# A nanobody against 5-hydroxyisourate hydrolase, swap by swap

A phenylalanine in a loop marked the site on the target, 5-hydroxyisourate hydrolase from a Chloroflexota bacterium. The site also included strands bearing leucines and histidines, and a glycine-containing loop with an arginine.

Target sequence: MSTHVLDTGRGAPAAGVHVTLFKLGEDDRPIRLTQALTDDDGRVRDLLERPLSPGTYRLEFSLAGRTVADDTDDQFFRRLSIDLRIDDASRSYHVPLLVAPFSMTTYRGS

Starting nanobody (VHH) sequence: QVKLEESGGGLVQAGGSLRLSCAASGRIDGVYMYGWFRQTPGKERELVAAIIAVDGSTHYADSVKGRFTISRDNAKSTVYLQMNSLKPEDTAVYYCAALSLAEFKFYWGPGTQVTVSS

Computed backbone of the complex, before any changes:
Amino acid sequence: MSTHVLDTGRGAPAAGVHVTLFKLGEDDRPIRLTQALTDDDGRVRDLLERPLSPGTYRLEFSLAGRTVADDTDDQFFRRLSIDLRIDDASRSYHVPLLVAPFSMTTYRGS
Amino acid sequence: QVKLEESGGGLVQAGGSLRLSCAASGRIDGVYMYGWFRQTPGKERELVAAIIAVDGSTHYADSVKGRFTISRDNAKSTVYLQMNSLKPEDTAVYYCAALSLAEFKFYWGPGTQVTVSS
Repeated sequence: MSTHVLDTGRGAPAAGVHVTLFKLGEDDRPIRLTQALTDDDGRVRDLLERPLSPGTYRLEFSLAGRTVADDTDDQFFRRLSIDLRIDDASRSYHVPLLVAPFSMTTYRGS
Repeated sequence: QVKLEESGGGLVQAGGSLRLSCAASGRIDGVYMYGWFRQTPGKERELVAAIIAVDGSTHYADSVKGRFTISRDNAKSTVYLQMNSLKPEDTAVYYCAALSLAEFKFYWGPGTQVTVSS
């Protein structure tokens, strides 16, 4: 599982974004598997080093606290949580994110 | 080779108007957004105006809303920024940009200087 985050409001990669991966257990209870920060290129290359078992996963992006120029956090979008159905644990999955003041866009990458 | 080129920058008095143009040569696959950014020395680049390729919706920074208008001529592969009621604080280098979803990257023009005198 990997991601790449672009900040379209600044026209640059979004470094230092917290990305958390959960697996949903019984009754859709989330179990945290791993957490990472996006690097200077806005990437997390391998959020989970081991093959994933099939099931429902939750990928969470925390955007809070990224506006630090004057200690004012004025971002409208604070967090994105998306649930993913993974049927084939032998594949790599790439889930990029575009963040703007006015929108968030994600899709399944190659 | 894809290239973006801005034109229309220059010196203008406060309260005046300028129209920036951005011509695209070559083809950018899967464009999501065209935008105008600006940068002053010592500050980070900021989005001024954006137009979404699929539906033509527009978005503006609060500091320019009501004064600037972004538009696109699909037939000419050209994006415009009409800048009205210019203020000295609008002085910056203005960059045209295109964001490709297919390539997950920005394409940038070299920038054009806009200077607003008081």

All structures and outcomes here came from comparing computed predictions, and none was measured. Residues are numbered sequentially along each chain, without an antibody numbering scheme.

At the start, binder Leu47, Ala50 and His59 lay against that phenylalanine, target Phe102. The binder's third complementarity-determining region (CDR3) covered target Leu6, Thr8 and Leu98, while binder Glu44 formed a salt bridge with target Arg10. Each mutant was compared with the parent sequence, meaning the best design up to that point.

## CDR3 and the target's leucines

The predicted effect of p.Leu99Val was much stronger binding, and this mutant became the parent sequence. In CDR3, valine touched target Thr8 and Leu98 just as leucine had. Nearby, binder Phe37, Leu101 and Phe106 gained contacts with target Thr8, Thr105 and Leu6, respectively. The shorter, still nonpolar side chain may have let its neighbours settle closer.

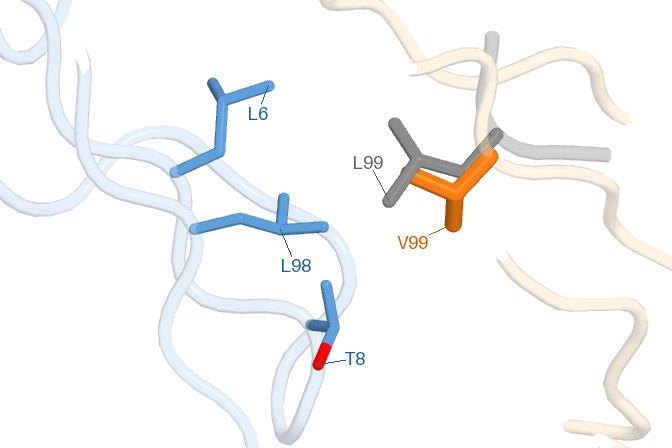
The p.Leu99Val swap, with the old side chain gray, the new one orange, and target Leu6, Thr8 and Leu98 blue. Here and below, any dashes link polar atoms that lie close in one sampled model; the text goes by what most predictions agree on, which may be fewer bonds.

In the predictions, p.Phe106Ile seemed to bind far less strongly than the parent sequence, and it was dropped. The CDR3 phenylalanine had spanned target Leu6, Thr8, Gly11 and Ala12, whereas isoleucine reached only Gly11. Binder Leu47 also lost its backbone hydrogen bond to target Gly9. Small residues leave backbone exposed, and a flat ring probably covered that surface better than a branched chain.

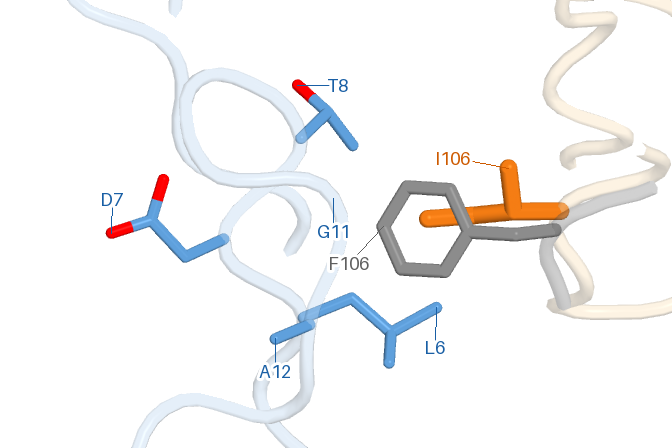
The p.Phe106Ile swap beside target Leu6, Thr8, Gly11 and Ala12.

The p.Phe104Pro mutant probably bound better, as modelled, and was carried forward. This CDR3 proline kept the phenylalanine's contacts with target His4, Leu6, Pro96 and Leu98 but gave up Leu97 and Tyr107. Binder Tyr32 gained a hydrogen bond to target Thr105, and binder Leu101 settled against target Tyr107, although some framework and CDR2 contacts were lost. Proline restricts the backbone, so it may have held the loop in a suitable shape.

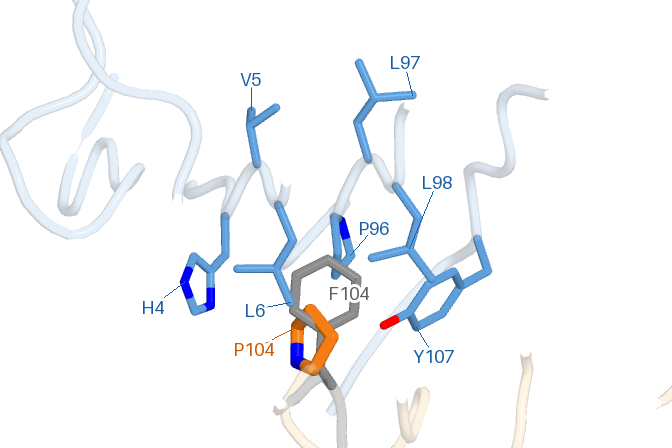
The p.Phe104Pro swap among target His4, Leu6, Pro96, Leu98 and Tyr107.

## Around target Phe102 and the neighbouring strands

For p.His59Phe, expected binding was on par with that of the parent sequence, which stayed in place. Either ring at this CDR2 position rested on target Phe102, suggesting that histidine's polar nitrogens added little.

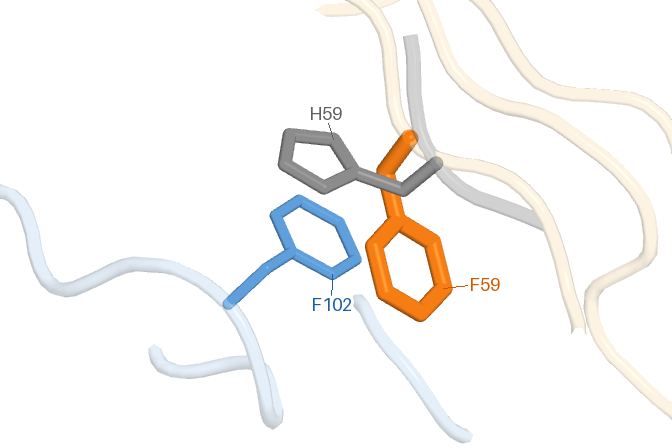
The p.His59Phe swap next to target Phe102.

Against the target, p.Tyr32Phe was predicted to perform about as well as the parent sequence, and tyrosine was retained. The CDR1 ring still touched target Leu98 and Thr105, but losing the hydroxyl removed hydrogen bonds to target Ser103 and Thr105. Those bonds may have been worth little, or been offset by a new backbone hydrogen bond between binder Glu103 and target His94.

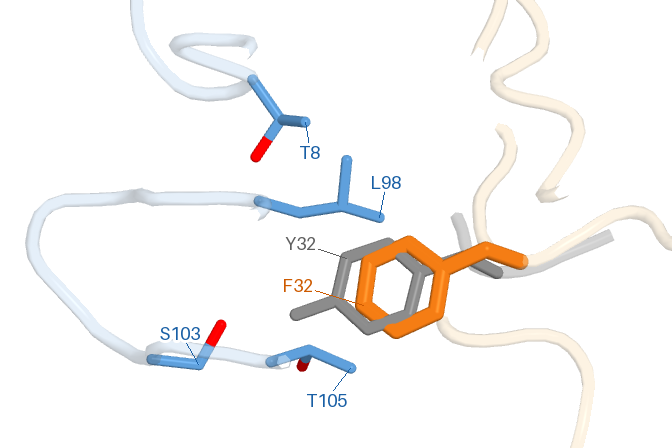
The p.Tyr32Phe swap with target Leu98, Ser103 and Thr105.

The computed effect of p.Ile52Val/p.Pro104Asp was much weaker binding, so neither swap was kept. In CDR2, Ile52 had only grazed target Phe102, and valine made no lasting contact. In CDR3, aspartate formed hydrogen bonds to target His4 and His94 but lost proline's contacts with target Leu6 and Leu98. Placing a charge beside those leucines was a plausible cost, though neither swap was tested alone.

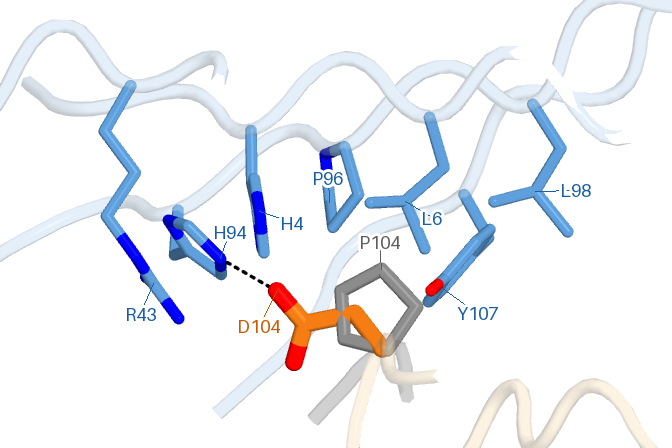
The p.Pro104Asp swap among target His4, Leu6, His94, Pro96 and Leu98.

As modelled, p.Met33Phe appeared to bind less strongly than the parent sequence and was set aside. Methionine in CDR1 had touched target Thr8, and phenylalanine kept that contact while adding target Phe102. The contacts did not explain the decline.

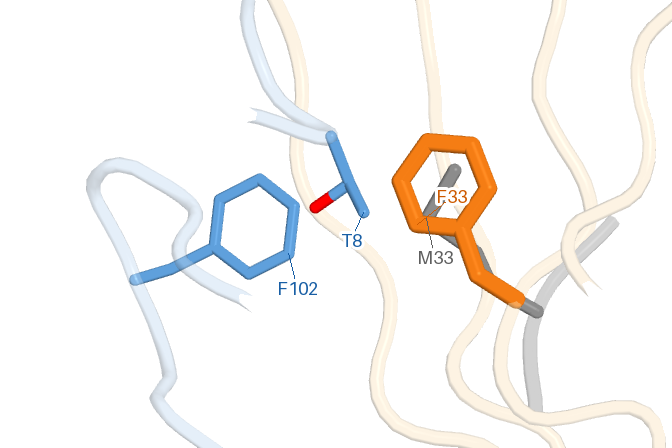
The p.Met33Phe swap with target Thr8 and Phe102.

The p.Met33Gln/p.Val99Leu mutant probably bound worse, by prediction, and was discarded. Glutamine only brushed target Thr8, where methionine had rested, while leucine kept Thr8 and added target Leu98. Binder Tyr32 lost its hydrogen bond to target Ser103, and binder Phe106 lost target Ala12. The result agreed with the earlier preference for valine, but the swaps' contributions could not be separated.

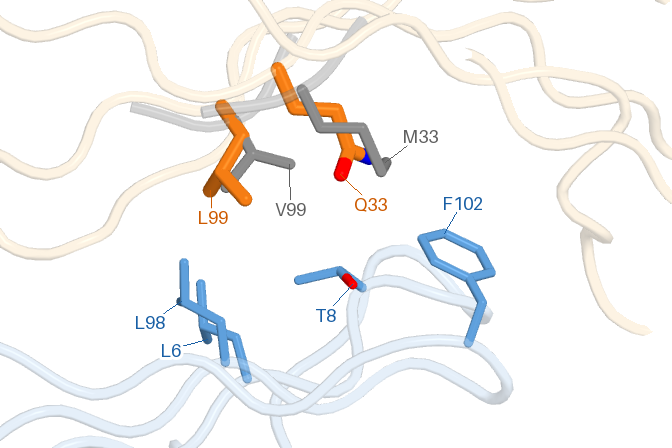
The p.Met33Gln/p.Val99Leu swaps near target Leu6, Thr8, Leu98 and Phe102.

For p.Leu101Gly, binding was expected to be weaker than the parent sequence's, so leucine stayed. Glycine preserved this CDR3 position's backbone hydrogen bond to target Tyr107 but had no side chain to lay against target Leu98 and Tyr107. Lost nonpolar contact and a more flexible loop could both have contributed.

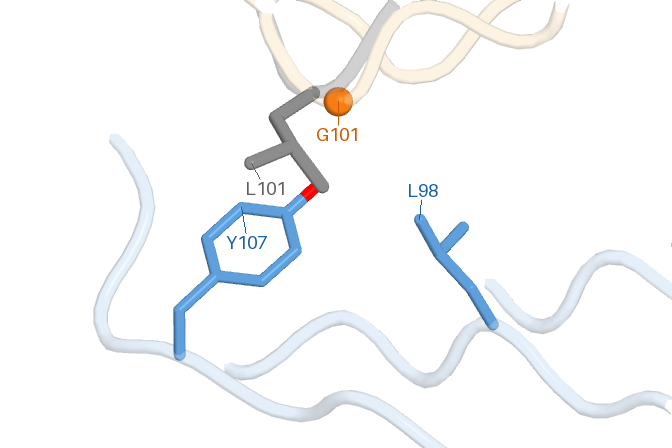
The p.Leu101Gly swap beside target Leu98 and Tyr107.

In the computed comparison, p.Tyr32Ser performed on par with the parent sequence and was not adopted. Serine scarcely reached target Leu98 and lost tyrosine's hydrogen bonds to target Ser103 and Thr105. Meanwhile, binder Met33, Ala50 and Ile52 gained contact with target Phe102, which may have compensated for the missing ring.

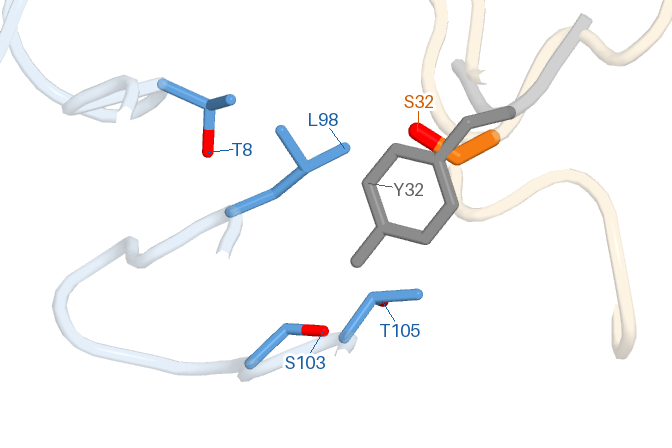
The p.Tyr32Ser swap with target Leu98, Ser103 and Thr105.

The likely effect of p.His59Ala, as predicted, was weaker binding, and histidine remained. Alanine still touched target Phe102, so no lost contact accounted for the result. A lone methyl group may have filled this part of CDR2 too poorly.

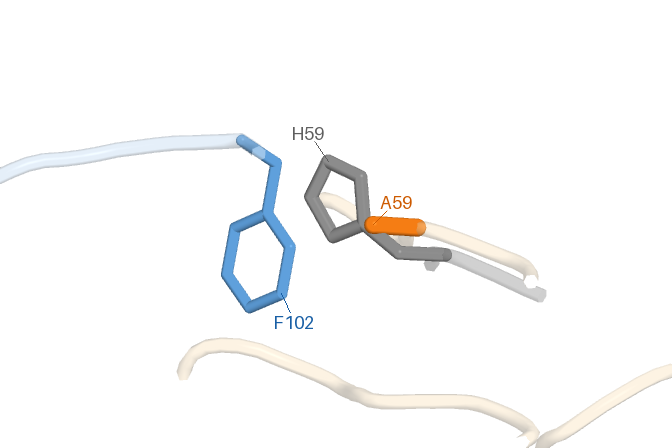
The p.His59Ala swap next to target Phe102.

The modelled p.Val99Thr mutant seemed to bind less strongly than the parent sequence and was rejected. Both side chains touched target Thr8, while binder Tyr32 lost its hydrogen bond to target Thr105 amid other shifts. Threonine has nearly valine's shape, with a hydroxyl replacing a methyl, so this position probably preferred a nonpolar residue.

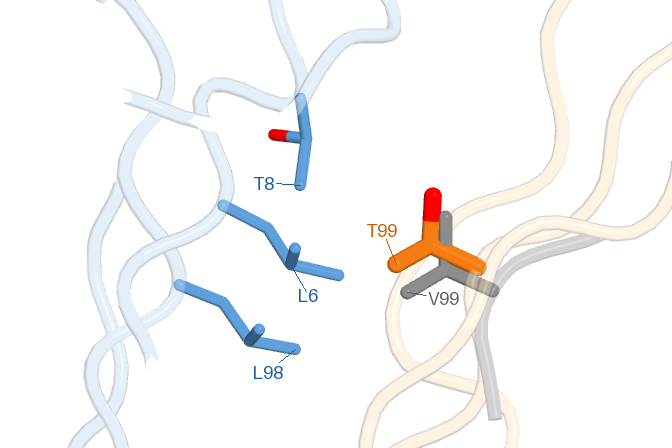
The p.Val99Thr swap among target Leu6, Thr8 and Leu98.

The p.Ile52Leu mutant was predicted to bind about equally well, leaving the parent sequence unchanged. Leucine made fuller contact with target Phe102 than isoleucine had, and binder Met33 also reached that ring, but binder Tyr32 lost its hydrogen bond to target Thr105. The extra packing brought no evident net benefit.

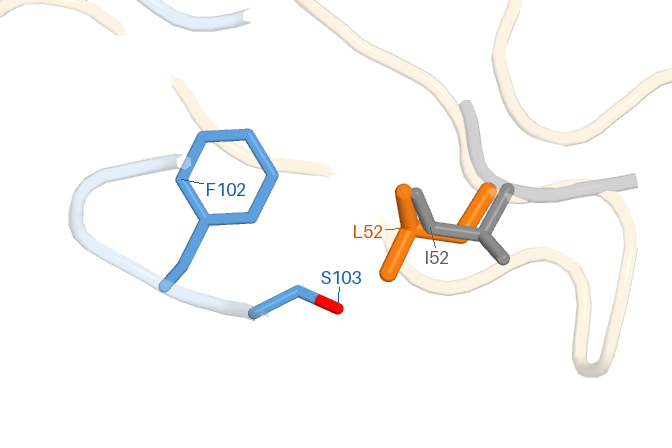
The p.Ile52Leu swap with target Phe102 and Ser103.

## The target's histidines and the edges of the interface

For p.Met33Ser/p.Glu103Asp, expected binding was stronger than the parent sequence's, and both swaps were carried forward. Serine gave up methionine's contact with target Thr8. In CDR3, glutamate had only skimmed target His4 and His94, whereas aspartate made backbone hydrogen bonds to both and a salt bridge with target Arg43. Binder Pro104 also gained a backbone hydrogen bond to target His4, and binder Val99 regained target Leu98. The shorter acid may have fitted this polar patch better, but the smaller residue at binder position 33 could also have helped.

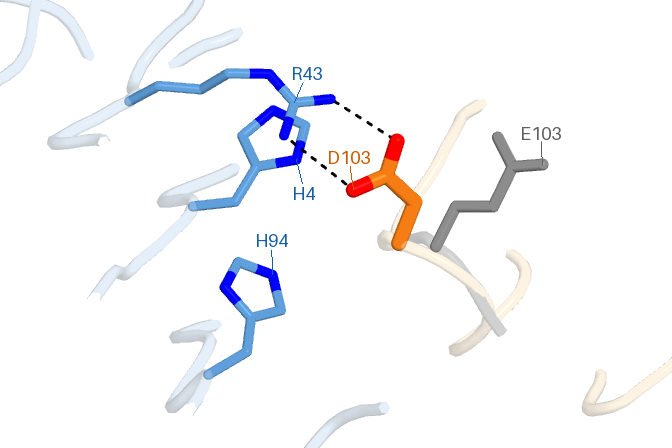
The p.Glu103Asp swap among target His4, Arg43 and His94.

Against the target, p.Gly30Ser matched the parent sequence in predicted performance and was not kept. Neither residue at this CDR1 position made sustained contact with the target, which probably explained the indifference.

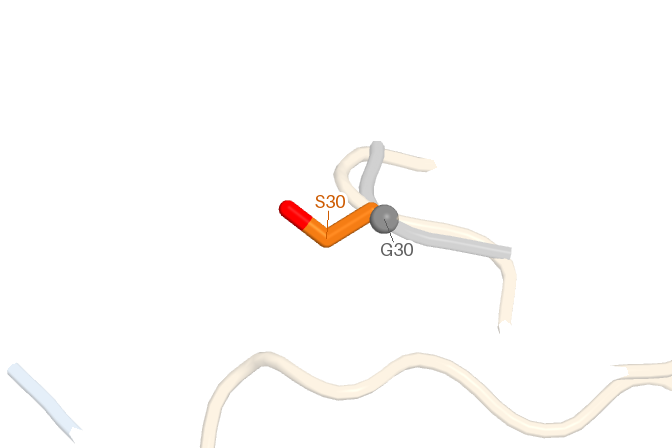
The p.Gly30Ser swap, with no target residue near enough to be drawn.

The predicted effect of p.His59Ile was neither stronger nor weaker binding, so histidine stayed. Isoleucine lost the contact with target Phe102, as did binder Leu47. Binder Val99 left target Leu98, and the salt bridge between binder Glu44 and target Arg10 disappeared. The contacts did not explain this tolerance, although the variants at binder position 59 together suggested that bulk mattered more than touching Phe102.

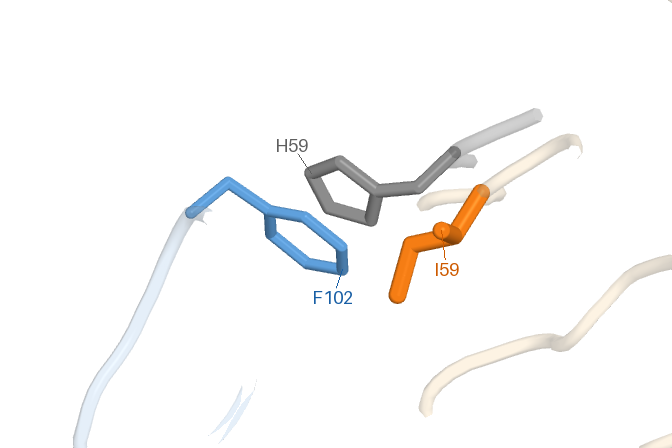
The p.His59Ile swap next to target Phe102.

## The whole interface

The best design overall carried p.Met33Ser/p.Leu99Val/p.Glu103Asp/p.Phe104Pro. It was predicted to bind far better than the starting nanobody, with a confidently modelled interface.

Final sequence: QVKLEESGGGLVQAGGSLRLSCAASGRIDGVYSYGWFRQTPGKERELVAAIIAVDGSTHYADSVKGRFTISRDNAKSTVYLQMNSLKPEDTAVYYCAAVSLADPKFYWGPGTQVTVSS

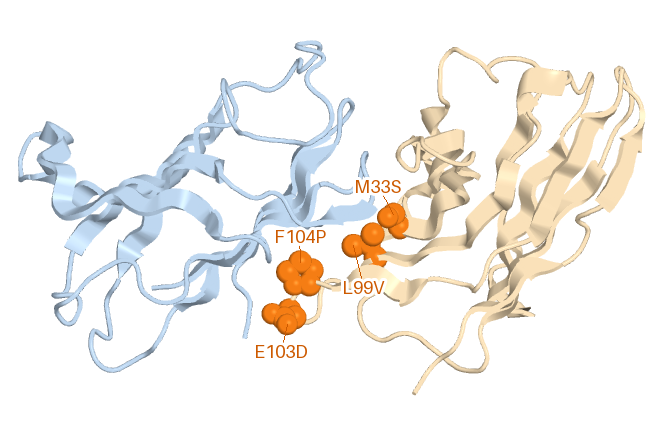
The final complex, with the target pale blue, the binder pale orange, and side chains that differ from the start as orange spheres.

The predictions favored an interface carried mainly by the binder's CDR3. They preferred compact, nonpolar Val99 against target Thr8 and Leu98, Leu101 against target Tyr107, and aromatic Phe106 across target Leu6, Thr8, Gly11 and Ala12. Binder Pro104 suited the patch formed by target His4, Leu6, Pro96 and Leu98. Binder Asp103, facing target Arg43 and the histidines, was favored together with a small Ser33.

Binder positions 30, 32 and 52 tolerated the single swaps tried, and position 59 accepted sizeable side chains. The predictions argued against replacing the ring at binder position 106 with isoleucine, lengthening the side chain at 99 or making it polar, stripping 101 to glycine or 59 to alanine, and placing phenylalanine at 33. Aspartate at 104 was also suspect, though tested only in a pair. Throughout, added contacts alone were a poor guide to predicted binding.